Substitutions in a minibinder against the antiterminator LoaP

The target is the antiterminator LoaP from Collinsella.

Target sequence: MSKGSWYVIQVTTGSERRFCSLIELLSPPGAVEECFSPRYATQIKKAGEWIDVQKPLLPGYVIVVSDRLDLVIRTLREIPEFTRLLKMGESFVPLAAEERARIEALSNNHTRCIDMSMGVIEHGRVVVQSGPLCGREAMIVSVNRHKNVAFVEFEICGRMVKTKVGLGIVNR

Starting binder sequence: GPEDLTPAEKRYIIRQTIITLLALWKRYAEVQEQVDASDAIDKGKLAELAELDRQIQAGKALIAYVKQ

Computed backbone of the complex, before any changes:
Amino acid sequence: MSKGSWYVIQVTTGSERRFCSLIELLSPPGAVEECFSPRYATQIKKAGEWIDVQKPLLPGYVIVVSDRLDLVIRTLREIPEFTRLLKMGESFVPLAAEERARIEALSNNHTRCIDMSMGVIEHGRVVVQSGPLCGREAMIVSVNRHKNVAFVEFEICGRMVKTKVGLGIVNR
Amino acid sequence: GPEDLTPAEKRYIIRQTIITLLALWKRYAEVQEQVDASDAIDKGKLAELAELDRQIQAGKALIAYVKQ
Repeated sequence: MSKGSWYVIQVTTGSERRFCSLIELLSPPGAVEECFSPRYATQIKKAGEWIDVQKPLLPGYVIVVSDRLDLVIRTLREIPEFTRLLKMGESFVPLAAEERARIEALSNNHTRCIDMSMGVIEHGRVVVQSGPLCGREAMIVSVNRHKNVAFVEFEICGRMVKTKVGLGIVNR
Repeated sequence: GPEDLTPAEKRYIIRQTIITLLALWKRYAEVQEQVDASDAIDKGKLAELAELDRQIQAGKALIAYVKQ
């Protein structure tokens, strides 16, 4: 059973994986249970072929799982580049239980990736037939059929964040 | 061994190695992007990725050694 809270750390966009590697490398034993950049899977078209890709769910952010925030702060001080633990007001806060649960419910929690969903559009509404968005269509703000993404909103440390997850629409 | 290093020497080595790792990861990402953008196999770029990976692993090992 995981004992750590999920803390959100802002990093330079595009550096998410590198910062997870650094944090895990520099942390004392027991300080960091896990560090990850949540991702989503989709397909893009390259040279006439659909290829599988993964992209950051939260560009510019990583999640550190820890019950030793004091040691996490010390570890971040060793990194000579921008990092910022998210606050609410003056307090460093983890994700709320419902915020964490939403990410976990969508994710393969072995890979920390939200798999691509597949669906159809019926009577102007998205109906998801398979994948993590199945039964969660209310999360979908809009769809870009050409880019195989659904735009969704997450609450992260009390703020609504708009992002993308993979969704393919199969009907004509 | 790492017990022969002062705390200041350890911090210096770790900091310099982190700077090197960040540069290596940045270059790795650039070369990987070039490989992903091309339909052709570029053996030179693949060899560069392999060399960068070796250097990254060495830097990680050095930090682990110094911190033990």

All structures and binding outcomes below are computed predictions, with no experimental affinity measurements behind them.

Round 1. The starting binder, the first parent sequence, receives R15->K/K67->M. R15 grazes target P80, while K67 lies against target L26, hydrogen-bonds to its backbone and forms a salt bridge with target E78. Predicted binding is essentially unchanged, and the parent sequence stays. K15 has no steady contact, M67 keeps only the packing, and binder I63 loses target L26. The polar contacts of K67 appear dispensable here.

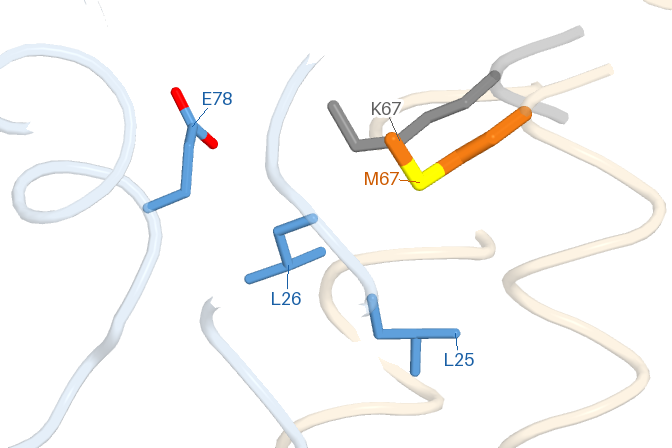
K67->M near target L25, L26 and E78, with the old side chain gray, the new one orange and target residues blue. Each close-up shows one of several predicted models, with close polar atoms joined by dashes; the text goes by what most predictions agree on, which may be fewer bonds.

Round 2. K26->R/K67->R changes a lysine that brushes target R18 and the lysine beside target L26 and E78. With predicted binding about the same, neither is adopted. R67 reproduces the lysine's contacts, as suits a similar long cation. R26 adds a salt bridge with target E81, perhaps too exposed to solvent to contribute much.

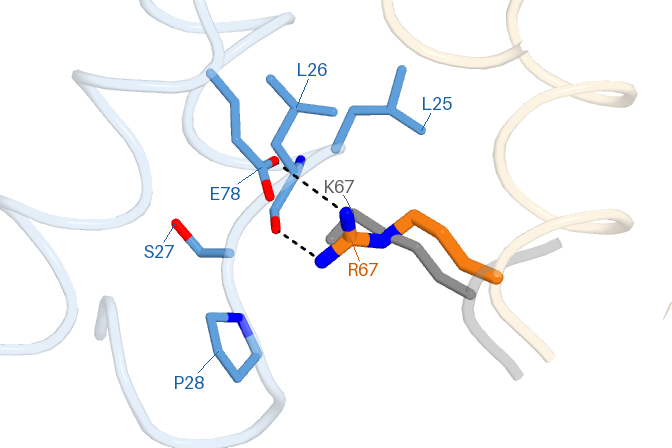
K67->R beside target L25, L26 and E78.

Round 3. I18->Y/K26->A replaces an isoleucine resting on target L22, L26 and P80, and the lysine at the edge of target R18. The pair is predicted to weaken binding and is discarded. No reliable pose emerges. Tyrosine may be too bulky for this nonpolar patch, although its effect cannot be separated from that of the alanine.

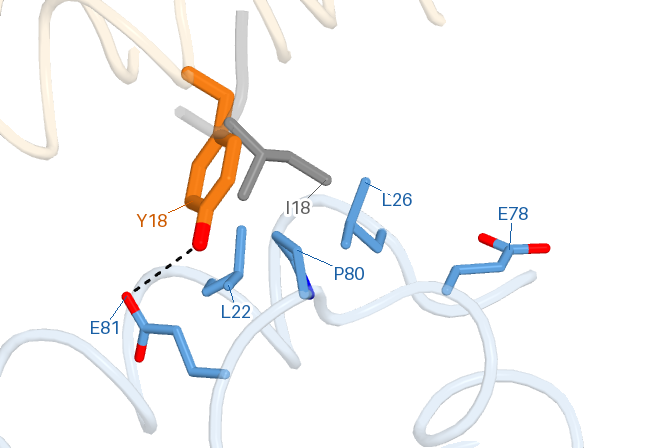
I18->Y among target L22, L26 and P80.

Round 4. In S38->L/K67->M, the loop serine barely reaches target K46, and K67 contacts target L26 and E78. Binding is predicted to hold level, so the parent sequence remains. L38 is just as peripheral. M67 lies on target L25 and L26, while binder I63 loses the latter; the nonpolar packing may make up for the missing polar bonds.

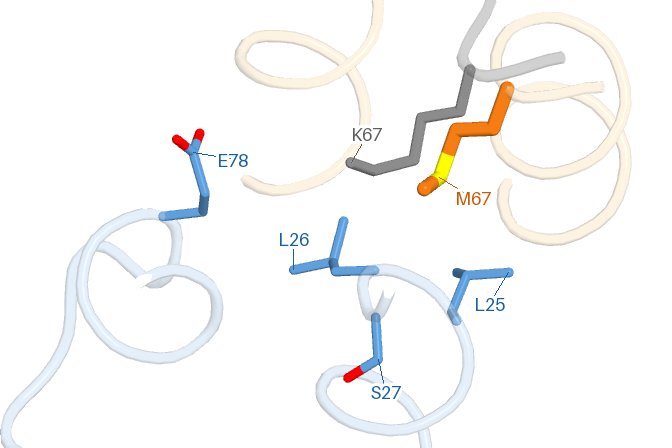
K67->M with target L25, L26 and E78.

Round 5. L22->N/W25->Y alters two residues on the binder's first helix. Its L22 touches target L22 and E81, and W25 covers target R18, S21 and L22. These substitutions are predicted to weaken binding and are dropped. The variant cannot be placed with confidence. Both replacements are more polar, which plausibly suits the surface around target L22 poorly.

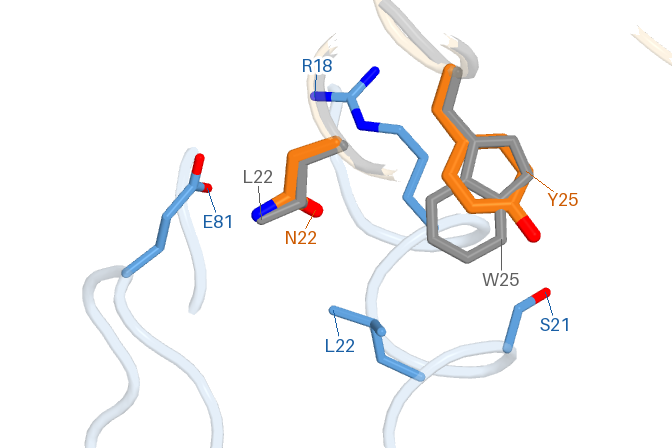
W25->Y and L22->N laid onto the parent's pose, near target R18, S21, L22 and E81.

Round 6. L22->F/Y28->F changes the leucine against target L22 and E81, and a tyrosine with no steady target contact. The combination is predicted to strengthen binding greatly and becomes the parent sequence. F22 keeps the leucine's partners and reaches target F19, while F28 stays off the target. Binder R15 now rests on target P80 and binder K60 hydrogen-bonds to target S21, which W25 leaves. Added aromatic packing may help in this setting, but neither substitution is tested alone.

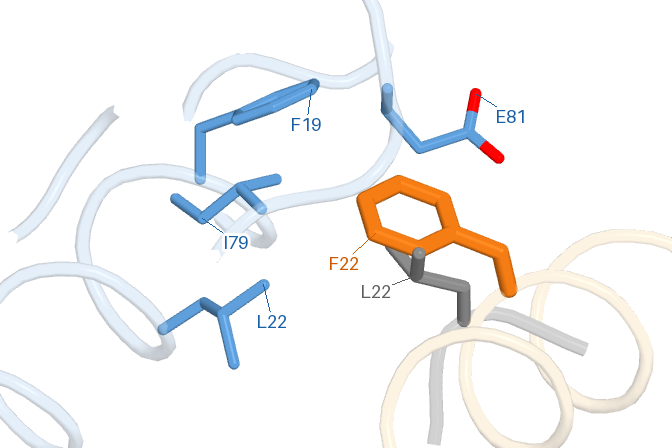
L22->F among target F19, L22, I79 and E81.

Round 7. I18->L/F22->L puts leucine in place of I18, which touches target L22, L26 and P80, and F22, which touches target F19, L22 and E81. This is predicted to weaken binding sharply, and the parent sequence is retained. No dependable pose results. Since an earlier parent accommodates leucine at 22, the altered branching at 18 is a suspect, though losing the ring may also matter.

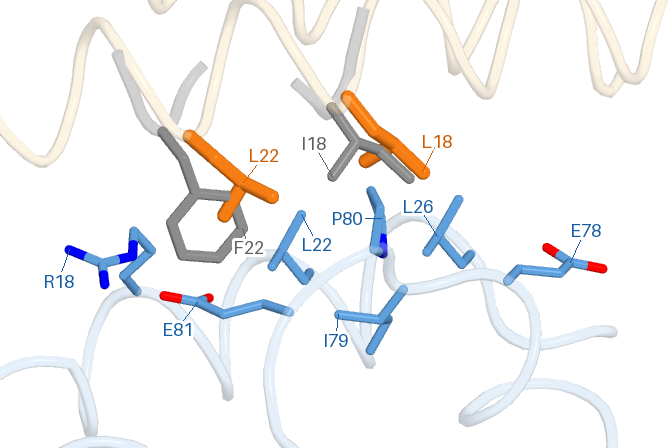
I18->L and F22->L facing target L22, L26, P80 and E81.

Round 8. R15->L/K60->R acts on the arginine lying against target P80 and the lysine that hydrogen-bonds to target S21 and touches target L25. The variant is predicted to weaken binding substantially and is set aside. Its placement is uncertain, so contacts cannot show whether the shorter, uncharged residue at 15 or the broader cation at 60 is responsible.

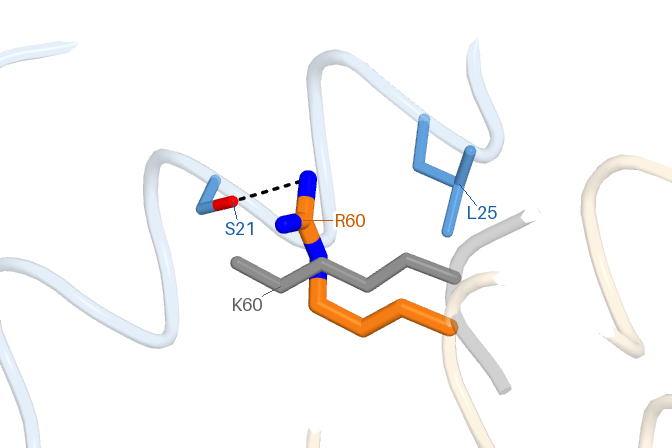
K60->R beside target S21 and L25.

Round 9. The substitutions I14->Q/I63->E replace one isoleucine skimming target L26 and another resting on target L25. They are predicted to weaken binding markedly and are not kept. No well-defined complex is obtained. Amide and carboxylate groups would find no polar partners in these leucine side chains, a likely cost of the exchange.

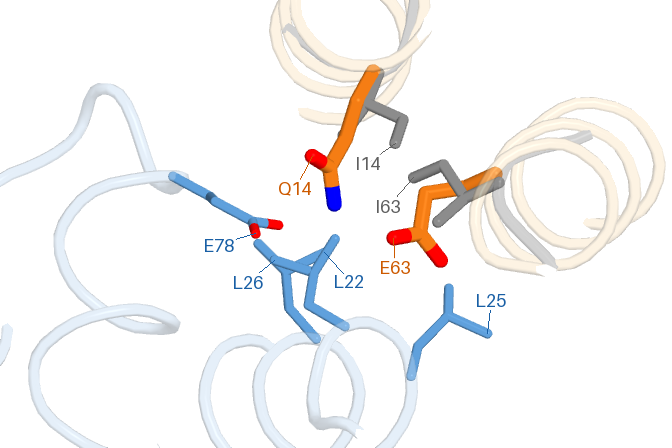
I63->E and I14->Q laid onto the parent's pose, near target L25 and L26.

Round 10. F22->M/K67->I changes the ring against target F19, L22 and E81, and the lysine engaging target L26 and E78. Together they are predicted to weaken binding severely, leaving the parent sequence in place. The pose is unresolved. Methionine at 67 is tolerated earlier, so lost charge alone seems an insufficient explanation; the short, branched isoleucine or the flexible M22 may fit badly.

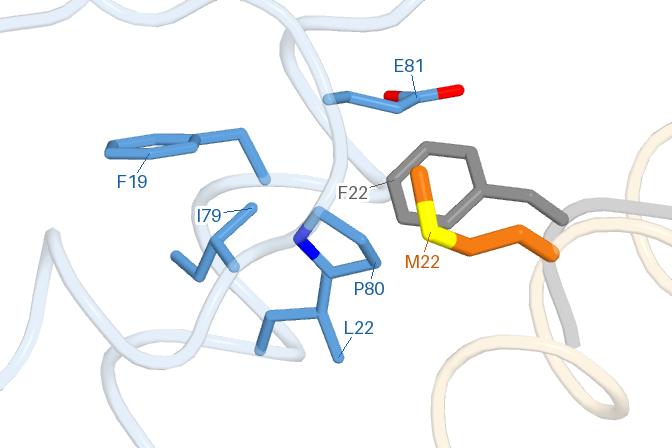
F22->M among target F19, L22 and E81.

Round 11. I18->Y/W25->Q replaces the isoleucine on target L22, L26 and P80, and the tryptophan that lies on target R18 with a backbone hydrogen bond. The pair is predicted to weaken binding considerably and is rejected. A credible pose is again lacking with tyrosine at 18, consistent with crowding there, although glutamine also removes much nonpolar surface at 25.

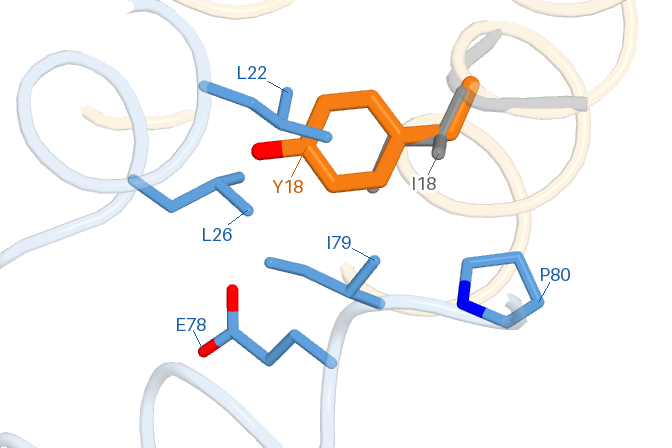
I18->Y laid onto the parent's pose, beside target L22, L26 and P80.

Round 12. W25->F/K60->F introduces phenylalanine on each helix, where W25 contacts target R18 and K60 contacts target S21 and L25. The result is predicted to strengthen binding greatly and becomes the parent sequence. F25 lies on target S15 and R18, and F60 spans target S21, L22 and L25. Binder F22, F28 and A29 gain target I79, R18 and G14, respectively, while binder K67 loses its salt bridge. The two rings together probably allow closer, broader packing along the target helix.

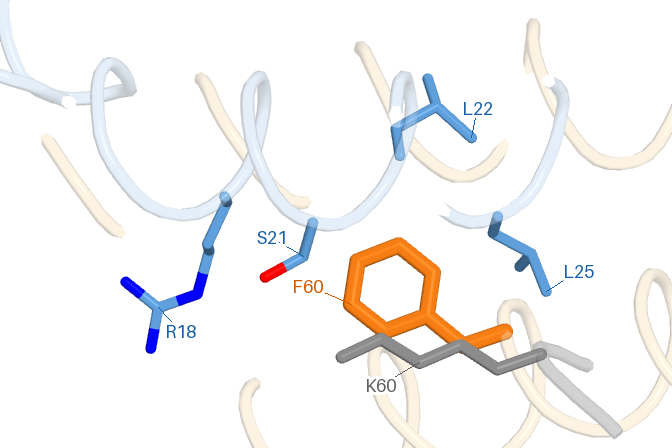
K60->F against target S21, L22 and L25.

Round 13. In F25->L/K26->Y, the outgoing ring rests on target S15 and R18, and the lysine grazes target S15. The change is predicted to weaken binding sharply and is not carried forward. L25 keeps both partners, adding target F19 and a backbone hydrogen bond to S15. Y26 only brushes target T12, and binder F22 gains target F82. These contacts do not explain the loss.

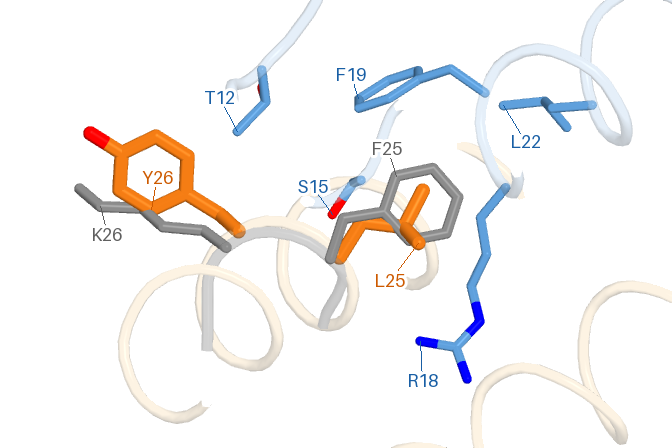
F25->L and K26->Y near target T12, S15, R18 and F19.

Round 14. F25->E/S38->A alters the same ring on target S15 and R18, and a serine with a backbone hydrogen bond to target K46. This variant is predicted to weaken binding greatly, so the parent sequence stands. A38 preserves its bond. E25 forms a salt bridge with target R18 but leaves S15, while binder I18 loses target L26 and binder F28 loses R18. A charge pair seems a poor replacement for nonpolar packing at 25.

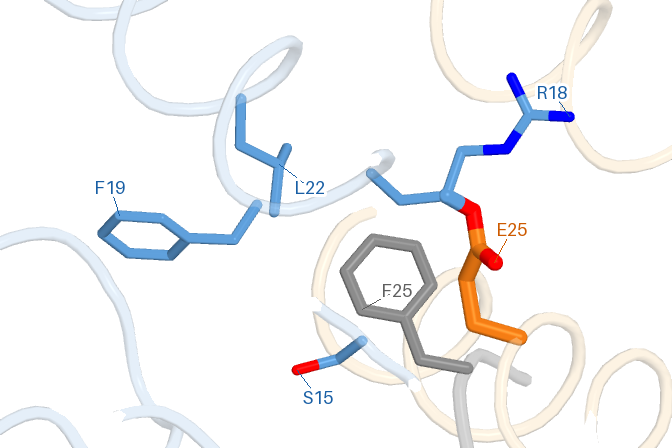
F25->E near target S15, R18 and F19.

Round 15. F22->L/L46->D changes the ring touching target F19, L22, I79 and E81, and a second-helix leucine without steady target contact. The pair is predicted to strengthen binding and is adopted as the parent sequence. Binder L22 meets target F19, I79, P80 and E81, binder F25 takes over target L22, and D46 stays off the interface. Unlike in round 7, I18, F25 and F60 are present and may favor the smaller side chain, although an indirect effect of D46 is possible.

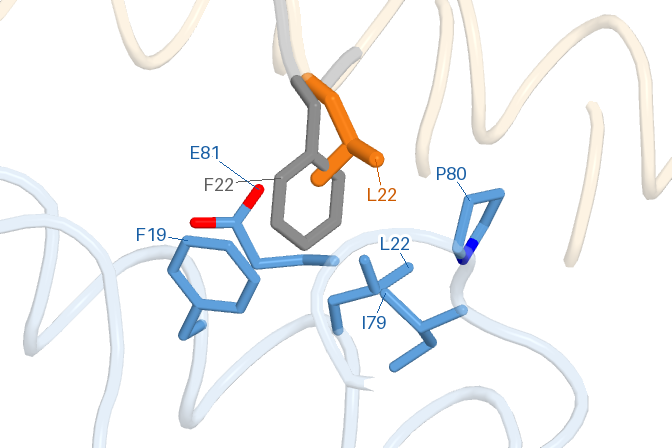
F22->L among target F19, I79, P80 and E81.

Round 16. A29->E/I63->L replaces an alanine against target G14 and an isoleucine against target L25. The substitutions are predicted to weaken binding and are left behind. E29 merely skims target T13, G14 and S15. L63 keeps target L25 and binder K67 gains packing on target L26, but binder I18 loses target L22 and I79, and binder F25 loses its backbone hydrogen bond to target S15. Glutamate may be too large to sit close to this loop.

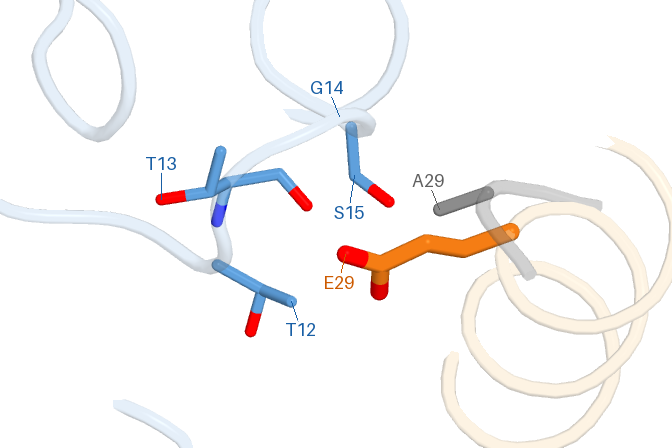
A29->E beside target T13, G14 and S15.

Round 17. T6->S/A40->E concerns two loop residues: T6 has no steady target contact, and A40 just reaches target K46. Predicted binding is comparable, and the parent sequence is kept. S6 remains away from the target, while E40 makes a backbone hydrogen bond to K46. Both side chains probably matter little at these outlying positions.

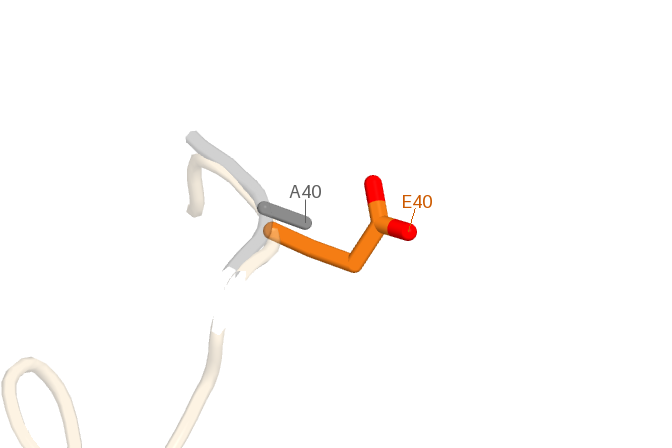
A40->E, with no target residue close enough to be drawn.

Round 18. I18->K/L21->Y changes the isoleucine now on target L22, L26 and I79, and a leucine at the fringe of target L22. The combination is predicted to weaken binding heavily and is abandoned. It yields no trustworthy pose. Lysine would bring a charge into a nonpolar patch, and the larger tyrosine may add crowding.

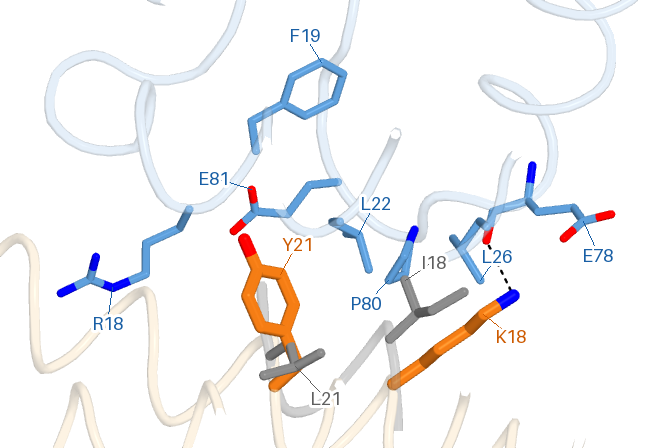
I18->K and L21->Y facing target R18, L22, L26 and P80.

Round 19. F25->M/F28->E replaces two rings. F25 touches target S15, R18, F19 and L22, with a backbone hydrogen bond to S15, and F28 rests on target R18. Binding is predicted to stay about the same, and the parent sequence is unchanged. M25 retains everything except target L22, while E28 forms a salt bridge with R18. Methionine apparently supplies much of the ring's packing, though the two effects could offset each other.

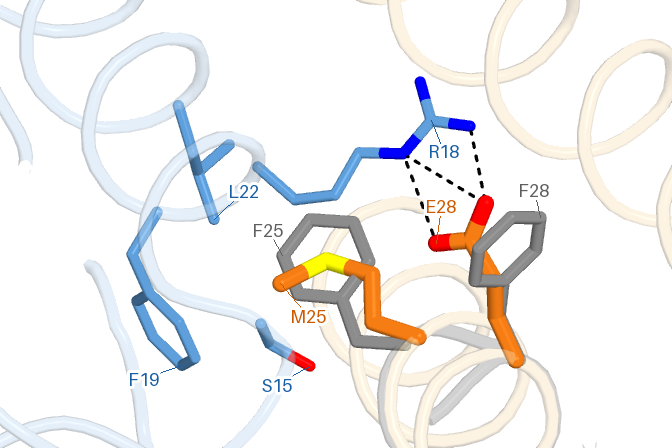
F25->M and F28->E near target S15, R18, F19 and L22.

The best design overall comes from round 15. It differs from the start by W25->F/Y28->F/L46->D/K60->F, has a confidently modelled interface and is predicted to bind far more strongly.

Final binder sequence: GPEDLTPAEKRYIIRQTIITLLALFKRFAEVQEQVDASDAIDKGKDAELAELDRQIQAGFALIAYVKQ

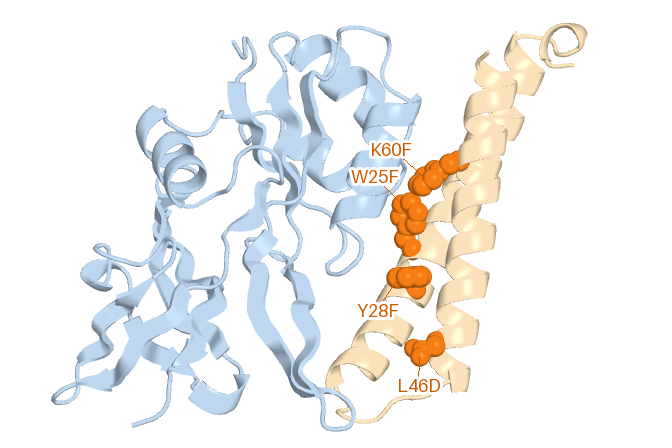
The final complex, with the target pale blue, the binder pale orange and side chains that differ from the start as orange spheres.

The predictions favor a binder that lays nonpolar side chains across target F19, L22, L25, L26, I79 and P80. Isoleucine is preferred at binder position 18, where every variant carrying a replacement scores as a predicted loss, always alongside another substitution. Position 22 suits leucine or phenylalanine, depending on its neighbors. Phenylalanines at 25 and 60 cover the target from S15 to L25, supported by isoleucine at 63 and a small alanine at 29 against target G14. Methionine also serves at 25 when paired with E28.

Polar contacts surround this core. Target R18 pairs with binder D53, touches binder I56, and accepts either a ring or a glutamate at binder 28. Binder R15 rests on target P80, and binder K67 hydrogen-bonds to the backbone of target L26. Binder V35, S38, D39 and I41 meet target K46 and A47, largely through backbone hydrogen bonds, and the side chains tried at 38 and 40 appear to matter little.

The predictions disfavor variants with polar or charged residues at binder 14, 18, 22, 25 and 63, or with added bulk at 18 and 29. A new salt bridge gives no predicted gain in any variant that forms one, so close nonpolar packing is the feature to preserve.